Reviewing a minibinder against a PepSY-like domain

An isoleucine near the end of one strand stands out at this site, with several side chains of the starting binder gathered around it. The target is a beta-lactamase-inhibitor-like PepSY-like domain-containing protein from unclassified Verrucomicrobiae, and the binder has 71 residues. All structures and binding effects here are inferred by computation, and none is measured.

Target sequence: MVTGLAPAVWAGEESSKELPDAVRSRVSENLGGGHVDDIKVIRIDERRLYLVEIDLPGPRERKLHITGEGILLKIVDKLRLPDLPPATRPVVDPILANKGRFDGADKVTTNGRVEYHVEFDLPGRVELVLVLSESGEVISRREEANL

Starting binder: MSEEEEEEELEEERERAKEFMLKYWDMLPLGYREGRPASEYMSKEDKKELERFAERFPEFREFYELLYEFR

Predicted structure:
Amino acid sequence: MVTGLAPAVWAGEESSKELPDAVRSRVSENLGGGHVDDIKVIRIDERRLYLVEIDLPGPRERKLHITGEGILLKIVDKLRLPDLPPATRPVVDPILANKGRFDGADKVTTNGRVEYHVEFDLPGRVELVLVLSESGEVISRREEANL
Amino acid sequence: MSEEEEEEELEEERERAKEFMLKYWDMLPLGYREGRPASEYMSKEDKKELERFAERFPEFREFYELLYEFR
């Protein structure tokens, strides 16, 4: 059945015209002076999760996670190294001084809580992921081999 | 096994996979509220089953990835 095969709909741009009003409103509230670049929809039966990518001025990237009912679950703001809070630098700077290479960071906001996920490439093909609070507290530390 | 029996078994397994995914869909808000991947709240047995279903049925792979990683 050709009509039953719509695999692109769960993650396609065509679904942006079918954006529920509650989701559209939530996106508008969180545009941050930018514009929507892409919308992906994860769906199972009637359940929907919208992953909305926004191009912010600067240029910067923002991603929103919104349910079909318009509940904003997460905001992910991609950061450059200078964008990290000053209070995180005492943890970050020694890693850079020890031949760690900054590989990216995200400001992750969930339920009003803000965490900074910072990635480094370390010598020996090791990836380090830190989760830091805005005050520089280490919430989580994980090392993985990249091989 | 006949082609008809194989198709029926596949569709039955797809339905079981869907019911399994919906169970964990309803748990997504917890993972988001705690700031942790939802997979951290799953048993080892369920994570194994989730992986098997996502491998068998590509339409669930994005949801599978969502439960484990969020960047």

That isoleucine is the target's Ile44, which neighbors Ile42, Arg47 and Leu49. The binder covers this patch with its first and third helices, while its loops reach toward His65, Leu73 and Glu119. Each trial modifies the best design so far. Swapped residues always belong to the binder, and the residues they touch belong to the target.

Trial 1. Consider tryptophan 25 to phenylalanine with arginine 33 to glycine. Trp25, in the first helix, lies against Ile42, Ile44, Arg47, Arg48 and Leu49, while loop residue Arg33 grazes Asn111. The pair is predicted to hurt binding and is dropped. Phe25 reaches neither isoleucine, and binder Glu34 loses a backbone hydrogen bond to Arg113. Thinner hydrophobic cover may contribute, though neither swap is tested alone.

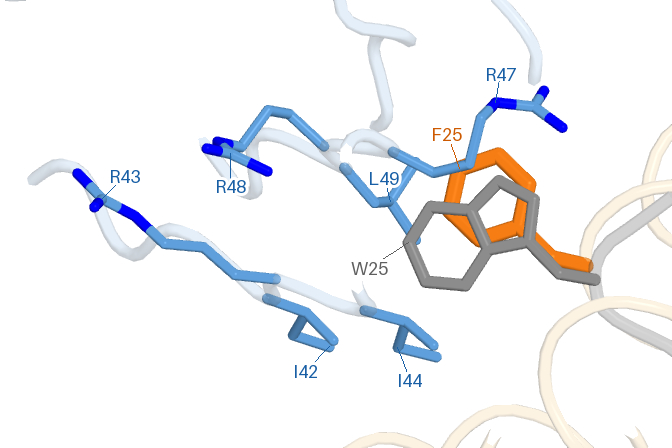
Tryptophan 25 to phenylalanine near Ile42, Ile44 and Leu49, with the old side chain gray, the new one orange and target residues blue. Here and below, any dashes link polar atoms that lie close in one sampled model; the description keeps to bonds found in a majority of the models.

Trial 2. The swaps are glycine 35 to phenylalanine, in a loop that brushes Thr110, Arg113 and Glu115, and leucine 66 to methionine, where the third helix meets Ile42 and Leu49. The computed verdict is strongly destabilizing for binding. Met66 keeps both partners and Phe35 settles against Val108 and the residues the glycine brushed, but binder Glu34 loses its bond to Arg113. The loop may need glycine's flexibility.

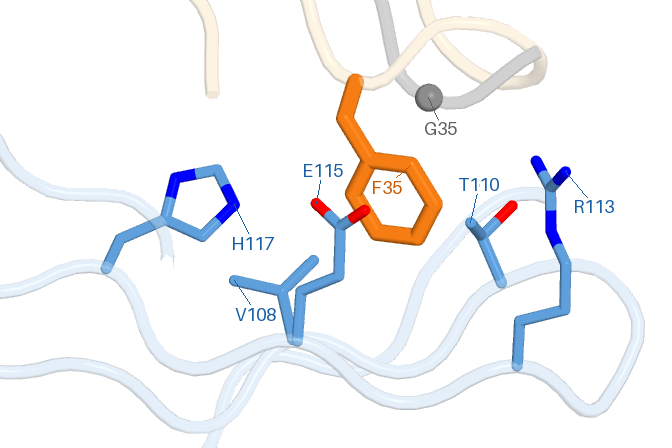
Glycine 35 to phenylalanine beside target Val108, Thr110, Arg113 and Glu115.

Trial 3. Leucine 22 to valine shortens a first-helix side chain resting on Ile44 and Arg47, and tryptophan 25 to phenylalanine shrinks the ring over the same patch. With both applied, predicted binding is roughly maintained, so the starting design stays. Val22 touches only Arg47, but Phe25 holds Ile44 this time. New packing on Leu73 by binder Leu28 and Pro29 may offset the lost salt bridge between binder Lys18 and Asp45.

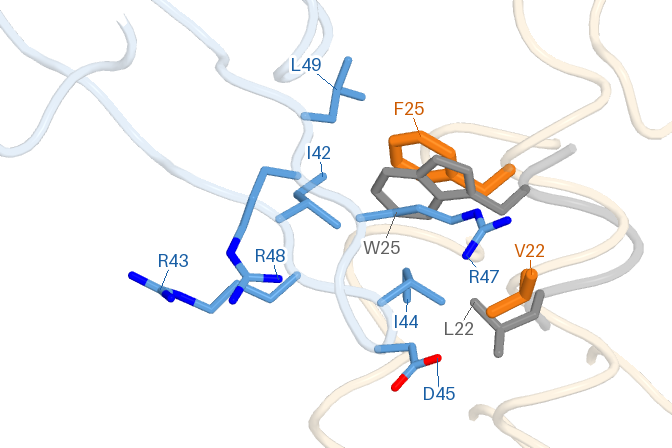
Leucine 22 to valine and tryptophan 25 to phenylalanine around target Ile44 and Arg47.

Trial 4. Tryptophan 25 to phenylalanine, over Ile44 and Leu49, joins proline 37 to alanine, glutamate 62 to aspartate and leucine 66 to tyrosine. Pro37 has no lasting contact, Glu62 leans on Ile42, and Leu66 covers Ile42 and Leu49. Afterward the binder shows a predicted gain in affinity, and all four swaps are carried forward. Tyr66 keeps leucine's partners, adds Leu51 and His65, and takes over the His65 hydrogen bond from binder Tyr32. Phe25 gives up only Ile42, Asp62 skims the surface, and Ala37 stays clear. A ring with a polar tip plausibly suits a hydrophobic patch edged by histidine, but credit cannot be assigned to one swap.

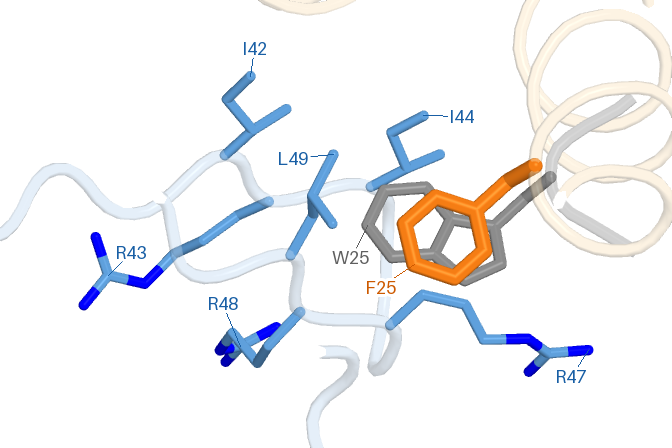
Tryptophan 25 to phenylalanine among target Ile42, Ile44, Arg47 and Leu49.

Trial 5. This trial combines leucine 22 to lysine, arginine 36 to glutamate, aspartate 62 to phenylalanine and tyrosine 66 to glutamate. Leu22 rests on Ile44 and Arg47, Arg36 grazes Ile139, Asp62 grazes Lys40 and Ile42, and Tyr66 spans Ile42 to His65. The swaps render the modelled binder far less potent. The pose shifts, Glu66 retains only Leu51, and Lys22 pairs with Asp45 but sits near the like-charged Arg47. Phe62's added packing apparently cannot offset charges on a hydrophobic patch.

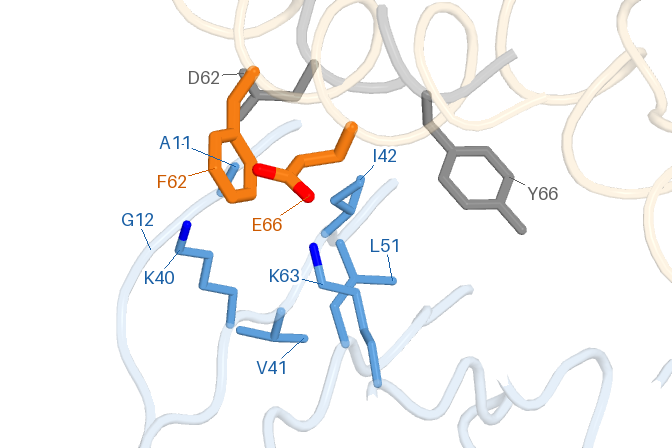
Tyrosine 66 to glutamate and aspartate 62 to phenylalanine near target Lys40, Ile42 and Leu51.

Trial 6. Take leucine 28 to phenylalanine, a first-helix contact with Leu73, and glutamate 34 to tyrosine, at the backbone bond to Arg113. Together they are predicted to hurt binding badly. Phe28 adds Leu49, but binder Phe25 slips off Ile44 and Tyr34 finds no steady partner. The larger ring at 28 may crowd its neighbor.

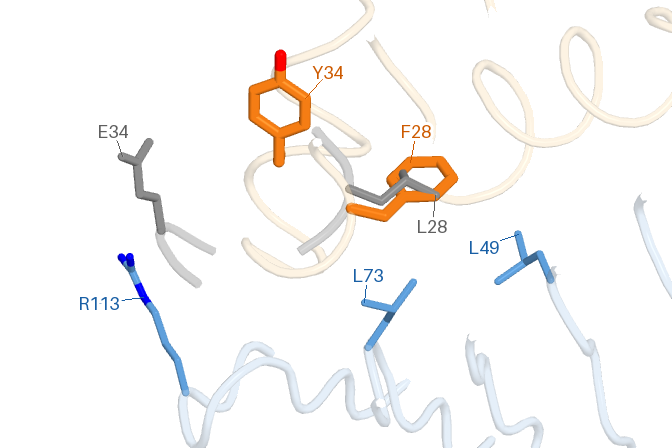
Leucine 28 to phenylalanine and glutamate 34 to tyrosine, with target Leu49, Leu73 and Arg113.

Trial 7. The swaps are lysine 18 to tyrosine, glutamate 59 to glycine, phenylalanine 63 to isoleucine and phenylalanine 70 to tyrosine. Lys18 touches Asp45, Glu59 brushes Arg43, Phe63 covers Ile42 and Ile44, and Phe70 meets His65. The computed verdict is severely destabilizing for binding. No reliable placement emerges, so causes are guesses: losing the ring at 63 could uncover the isoleucines, and glycine could loosen the third helix.

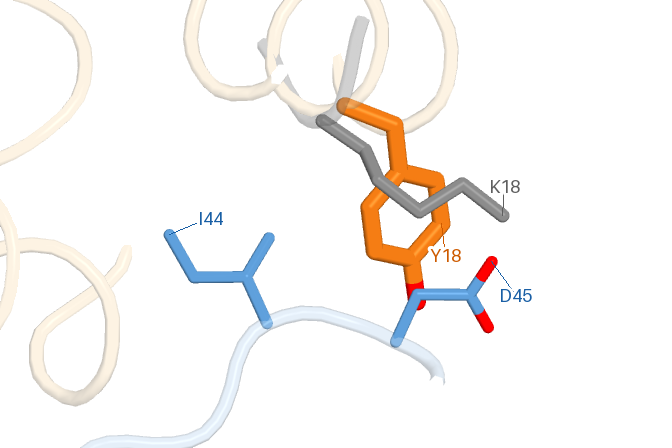
Lysine 18 to tyrosine, overlaid on the earlier pose beside target Ile44 and Asp45.

Trial 8. Leucine 22 to valine, at Ile44 and Arg47, comes with tyrosine 24 to lysine, which has no regular partner. With these applied, binding is expected to hold about level, and neither is kept. Lys24 stays clear, while Val22 and binder Phe25 both leave Ile44. Binder Phe60 moves onto it, which may compensate.

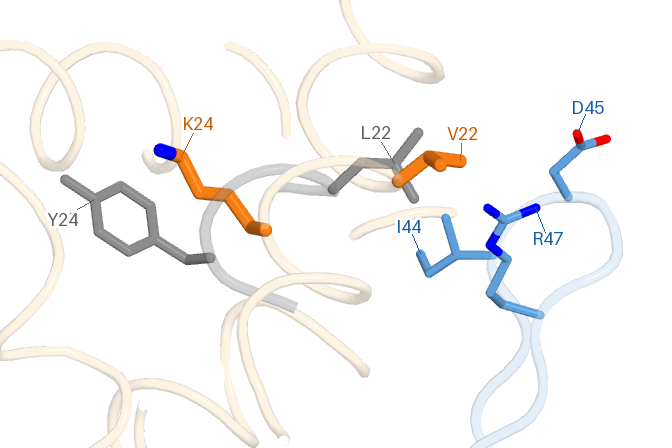
Leucine 22 to valine and tyrosine 24 to lysine, with target Ile44, Asp45 and Arg47.

Trial 9. Phenylalanine 25 to glutamate and tyrosine 66 to threonine replace the rings that share Leu49 and cover Ile44 and Ile42, respectively. After these swaps, predicted affinity falls steeply. The binder cannot be placed with confidence, probably because a carboxylate and a short polar side chain shield the hydrophobic strands poorly.

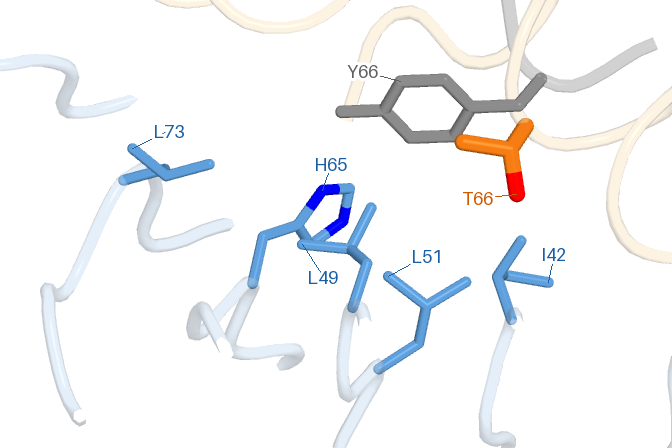
Tyrosine 66 to threonine near target Ile42, Leu49, Leu51 and His65.

Trial 10. This trial makes lysine 18 to asparagine, leucine 22 to tryptophan, tyrosine 32 to tryptophan and arginine 71 to threonine. Lys18 touches Asp45, Leu22 touches Ile44 and Arg47, Tyr32 lies on Leu73, Lys74 and Thr110, and Arg71 sits near the like-charged Arg142. The set renders the binder much less potent in the model. Trp22 spreads from Ile44 to Arg47 and hydrogen-bonds to the Ile44 backbone. Trp32 keeps the packing but loses a backbone bond to Thr110, Asn18 makes only glancing contact, and Thr71 has no steady partner. These contacts do not explain so large a drop.

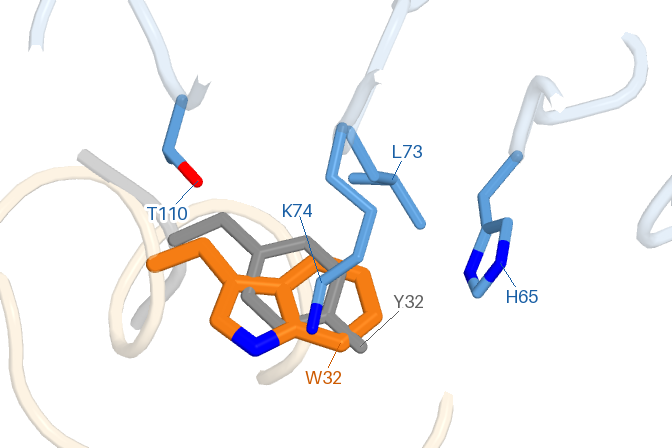
Tyrosine 32 to tryptophan beside target Leu73, Lys74 and Thr110.

Trial 11. Consider phenylalanine 25 to methionine, tyrosine 32 to leucine, aspartate 62 to leucine and tyrosine 66 to arginine. The three rings cover Ile44, Leu73 and Ile42, respectively, and Asp62 skims Lys40 and Ile42. The combination is predicted to hurt binding greatly. No dependable complex results, perhaps because three aromatic surfaces disappear and a charge lands on the hydrophobic patch.

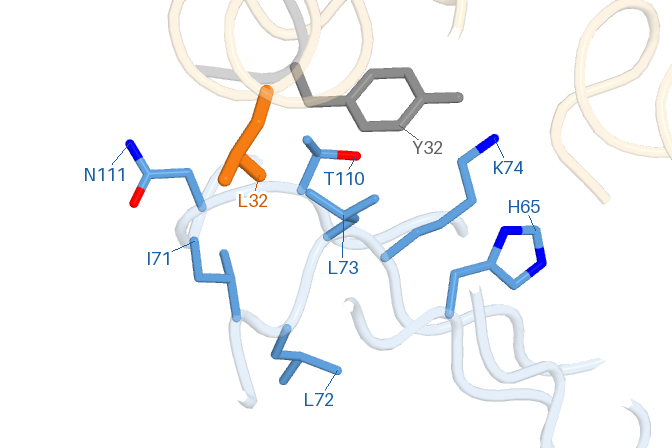
Tyrosine 32 to leucine near target His65, Leu73, Lys74 and Thr110.

Trial 12. Leucine 22 to glutamate and leucine 28 to tyrosine alter first-helix contacts with Ile44 and Arg47, and with Leu73. The computed verdict is heavily destabilizing for binding. The binder's position becomes uncertain. Glutamate could in principle pair with Arg47, but charge beside Ile44 or bulk at 28 may cost more.

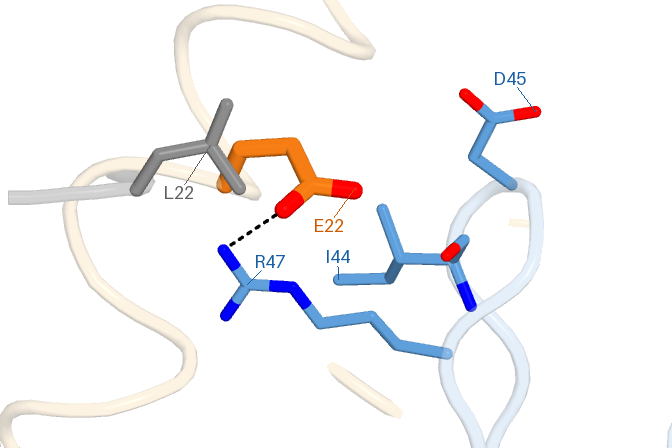
Leucine 22 to glutamate beside target Ile44, Asp45 and Arg47.

Trial 13. The swaps are leucine 22 to arginine, glutamate 59 to tyrosine, phenylalanine 70 to leucine and arginine 71 to phenylalanine. The old residues sit by Ile44, Arg43, His65 and Arg142, respectively. With all four applied, predicted binding is sharply reduced. The pose moves, Tyr59 brushes Ala8, and neither tail residue holds a contact. Arg22 pairs with Asp45 but leaves Ile44 and approaches Arg47, where repulsion may contribute.

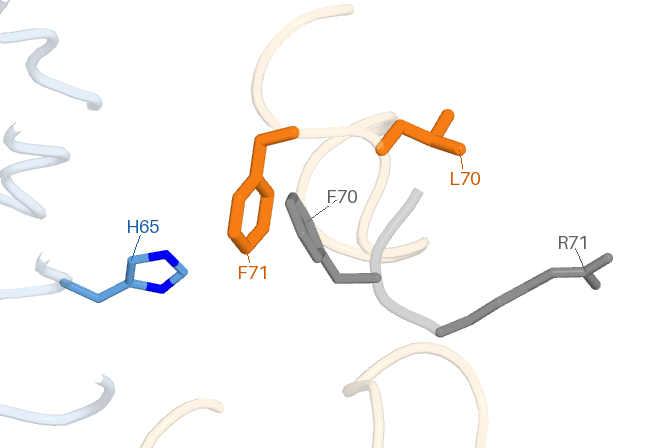
Phenylalanine 70 to leucine and arginine 71 to phenylalanine near target His65, with the old binder overlaid on the new pose.

Trial 14. Leucine 28 to tyrosine, at Leu73, accompanies phenylalanine 63 to histidine, at Ile42 and Ile44. Afterward the binder shows a large predicted loss in affinity. No convincing pose is found. Histidine is probably too polar for the isoleucines, although a ring at 28 is again a suspect.

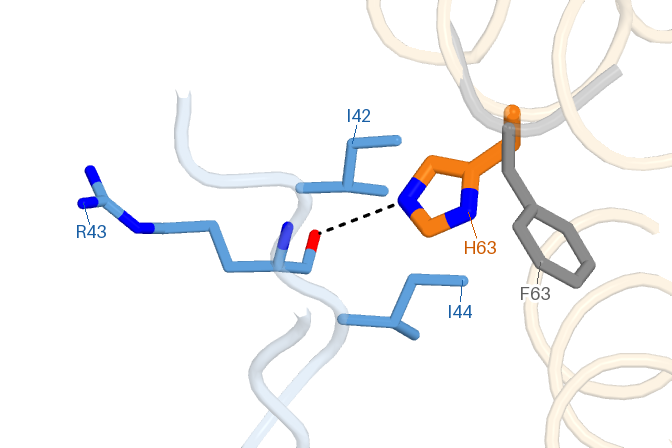
Phenylalanine 63 to histidine beside target Ile42, Arg43 and Ile44.

Trial 15. Phenylalanine 25 to tryptophan, aspartate 62 to glutamate and tyrosine 66 to leucine restore the starting residues over Ile42, Ile44 and Leu49. Tyrosine 32 to phenylalanine removes a hydroxyl from the ring on Leu73 and Lys74. These render the modelled binder far less potent, with no trustworthy pose. Only Phe32 and Ala37 distinguish this variant from the start. Neither 32 nor 66 can now offer His65 a hydroxyl, which may be the problem.

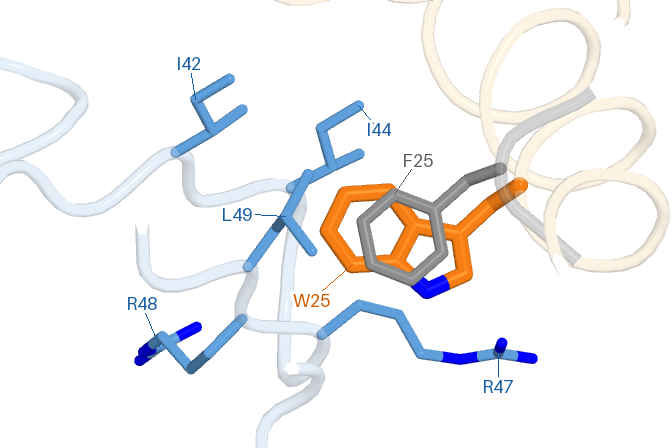
Phenylalanine 25 to tryptophan among target Ile42, Ile44, Arg47 and Leu49.

Trial 16. Take phenylalanine 25 to methionine, on Ile44 and Arg47 through Leu49, with leucine 67 to isoleucine, a third-helix position without steady contact. The pair is predicted to hurt binding. Met25 trades Arg48 for Ile42, Ile67 stays clear, and binder Tyr32 loses its bond to Thr110. A flexible chain may fit less firmly than a ring, or the branched isoleucine may strain its helix.

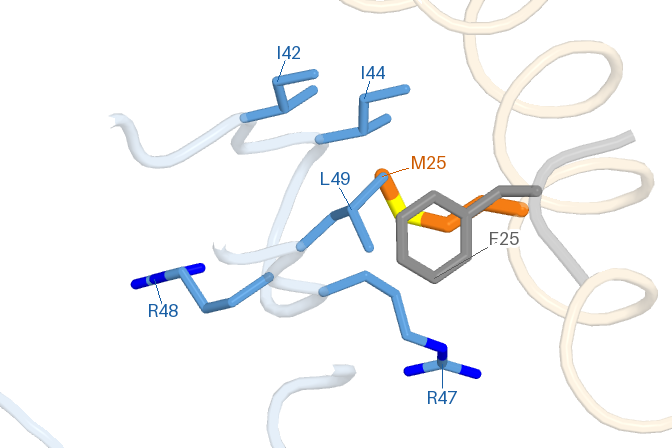
Phenylalanine 25 to methionine near target Ile42, Ile44, Arg48 and Leu49.

Trial 17. This trial combines phenylalanine 25 to asparagine, glutamate 34 to aspartate, glutamate 59 to aspartate and phenylalanine 70 to methionine. Phe25 covers Ile44 and Leu49, Glu34 bonds to Arg113, Glu59 brushes Arg43, and Phe70 meets His65. The computed verdict is strongly destabilizing for binding. The model settles on no clear arrangement, and the small polar residue at 25 is a likely contributor.

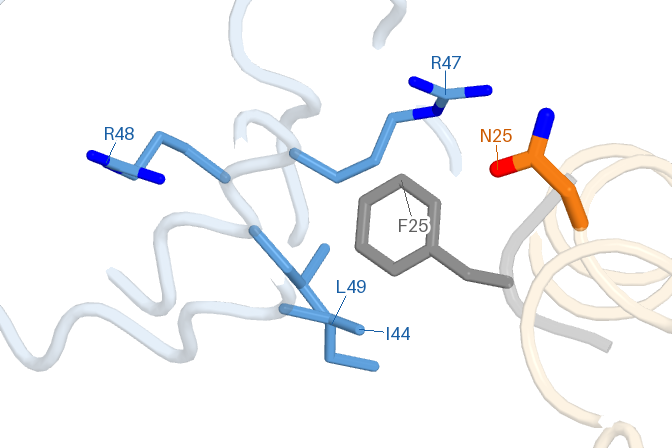
Phenylalanine 25 to asparagine, overlaid on the earlier pose near target Ile44, Arg47 and Leu49.

Trial 18. Arginine 33 to glycine and glutamate 34 to glutamine change loop residues that graze Asn111 and make a backbone bond to Arg113. With both applied, predicted binding is enhanced, and both are kept. Gly33 has no steady partner and Gln34 only skims Glu115. Binder Pro29 gains Ile71, while binder Tyr32 lets go of Leu73 and Thr110. The contacts do not explain the gain, though a more flexible loop might let the helices seat better.

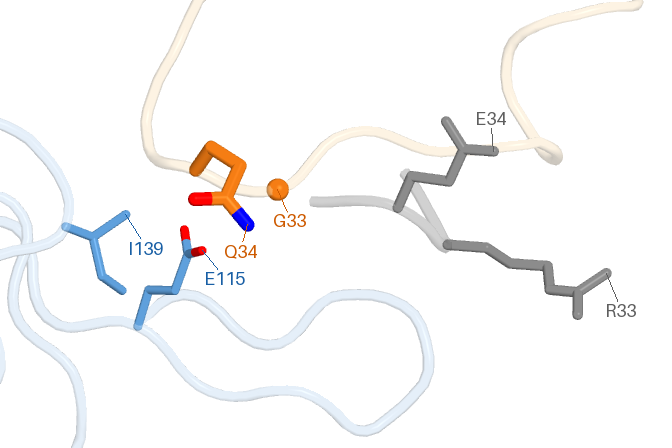
Arginine 33 to glycine and glutamate 34 to glutamine, with target Glu115 and Ile139 and the old binder overlaid on the new pose.

The best design overall comes from trial 18 and carries Phe25, Gly33, Gln34, Ala37, Asp62 and Tyr66. It is predicted to bind better than the start, with a confidently modelled interface.

Final binder: MSEEEEEEELEEERERAKEFMLKYFDMLPLGYGQGRAASEYMSKEDKKELERFAERFPEFRDFYEYLYEFR

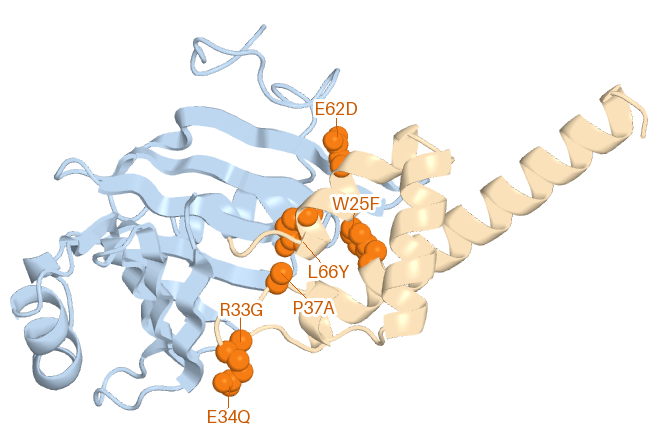
The final complex, with the target pale blue, the binder pale orange and side chains that differ from the start as orange spheres.

The predictions favor hydrophobic cover over the target's Ile42, Ile44 and Leu49. That means aromatic rings at binder positions 25 and 63, supported by Met21 and by leucine at 22, where valine also appears tolerated. They favor tyrosine at 66, which extends the cover to Leu51 and hydrogen-bonds to His65. Binder Leu28 and Pro29 suit the neighboring Leu73 and Ile71. Charges sit at the rim, where binder Lys18 pairs with Asp45, Asp26 with Arg47, and Arg71 with Asp106 and Glu119.

The predictions disfavor charges at binder positions 22, 25 and 66, small polar residues at 25 and 66, losing the phenylalanine at 63, rings at 28, 34 or 35, and leaving His65 without a hydroxyl partner. Every swap comes in combination with others, so these preferences remain inferences, and extra contacts alone are a poor guide to predicted binding.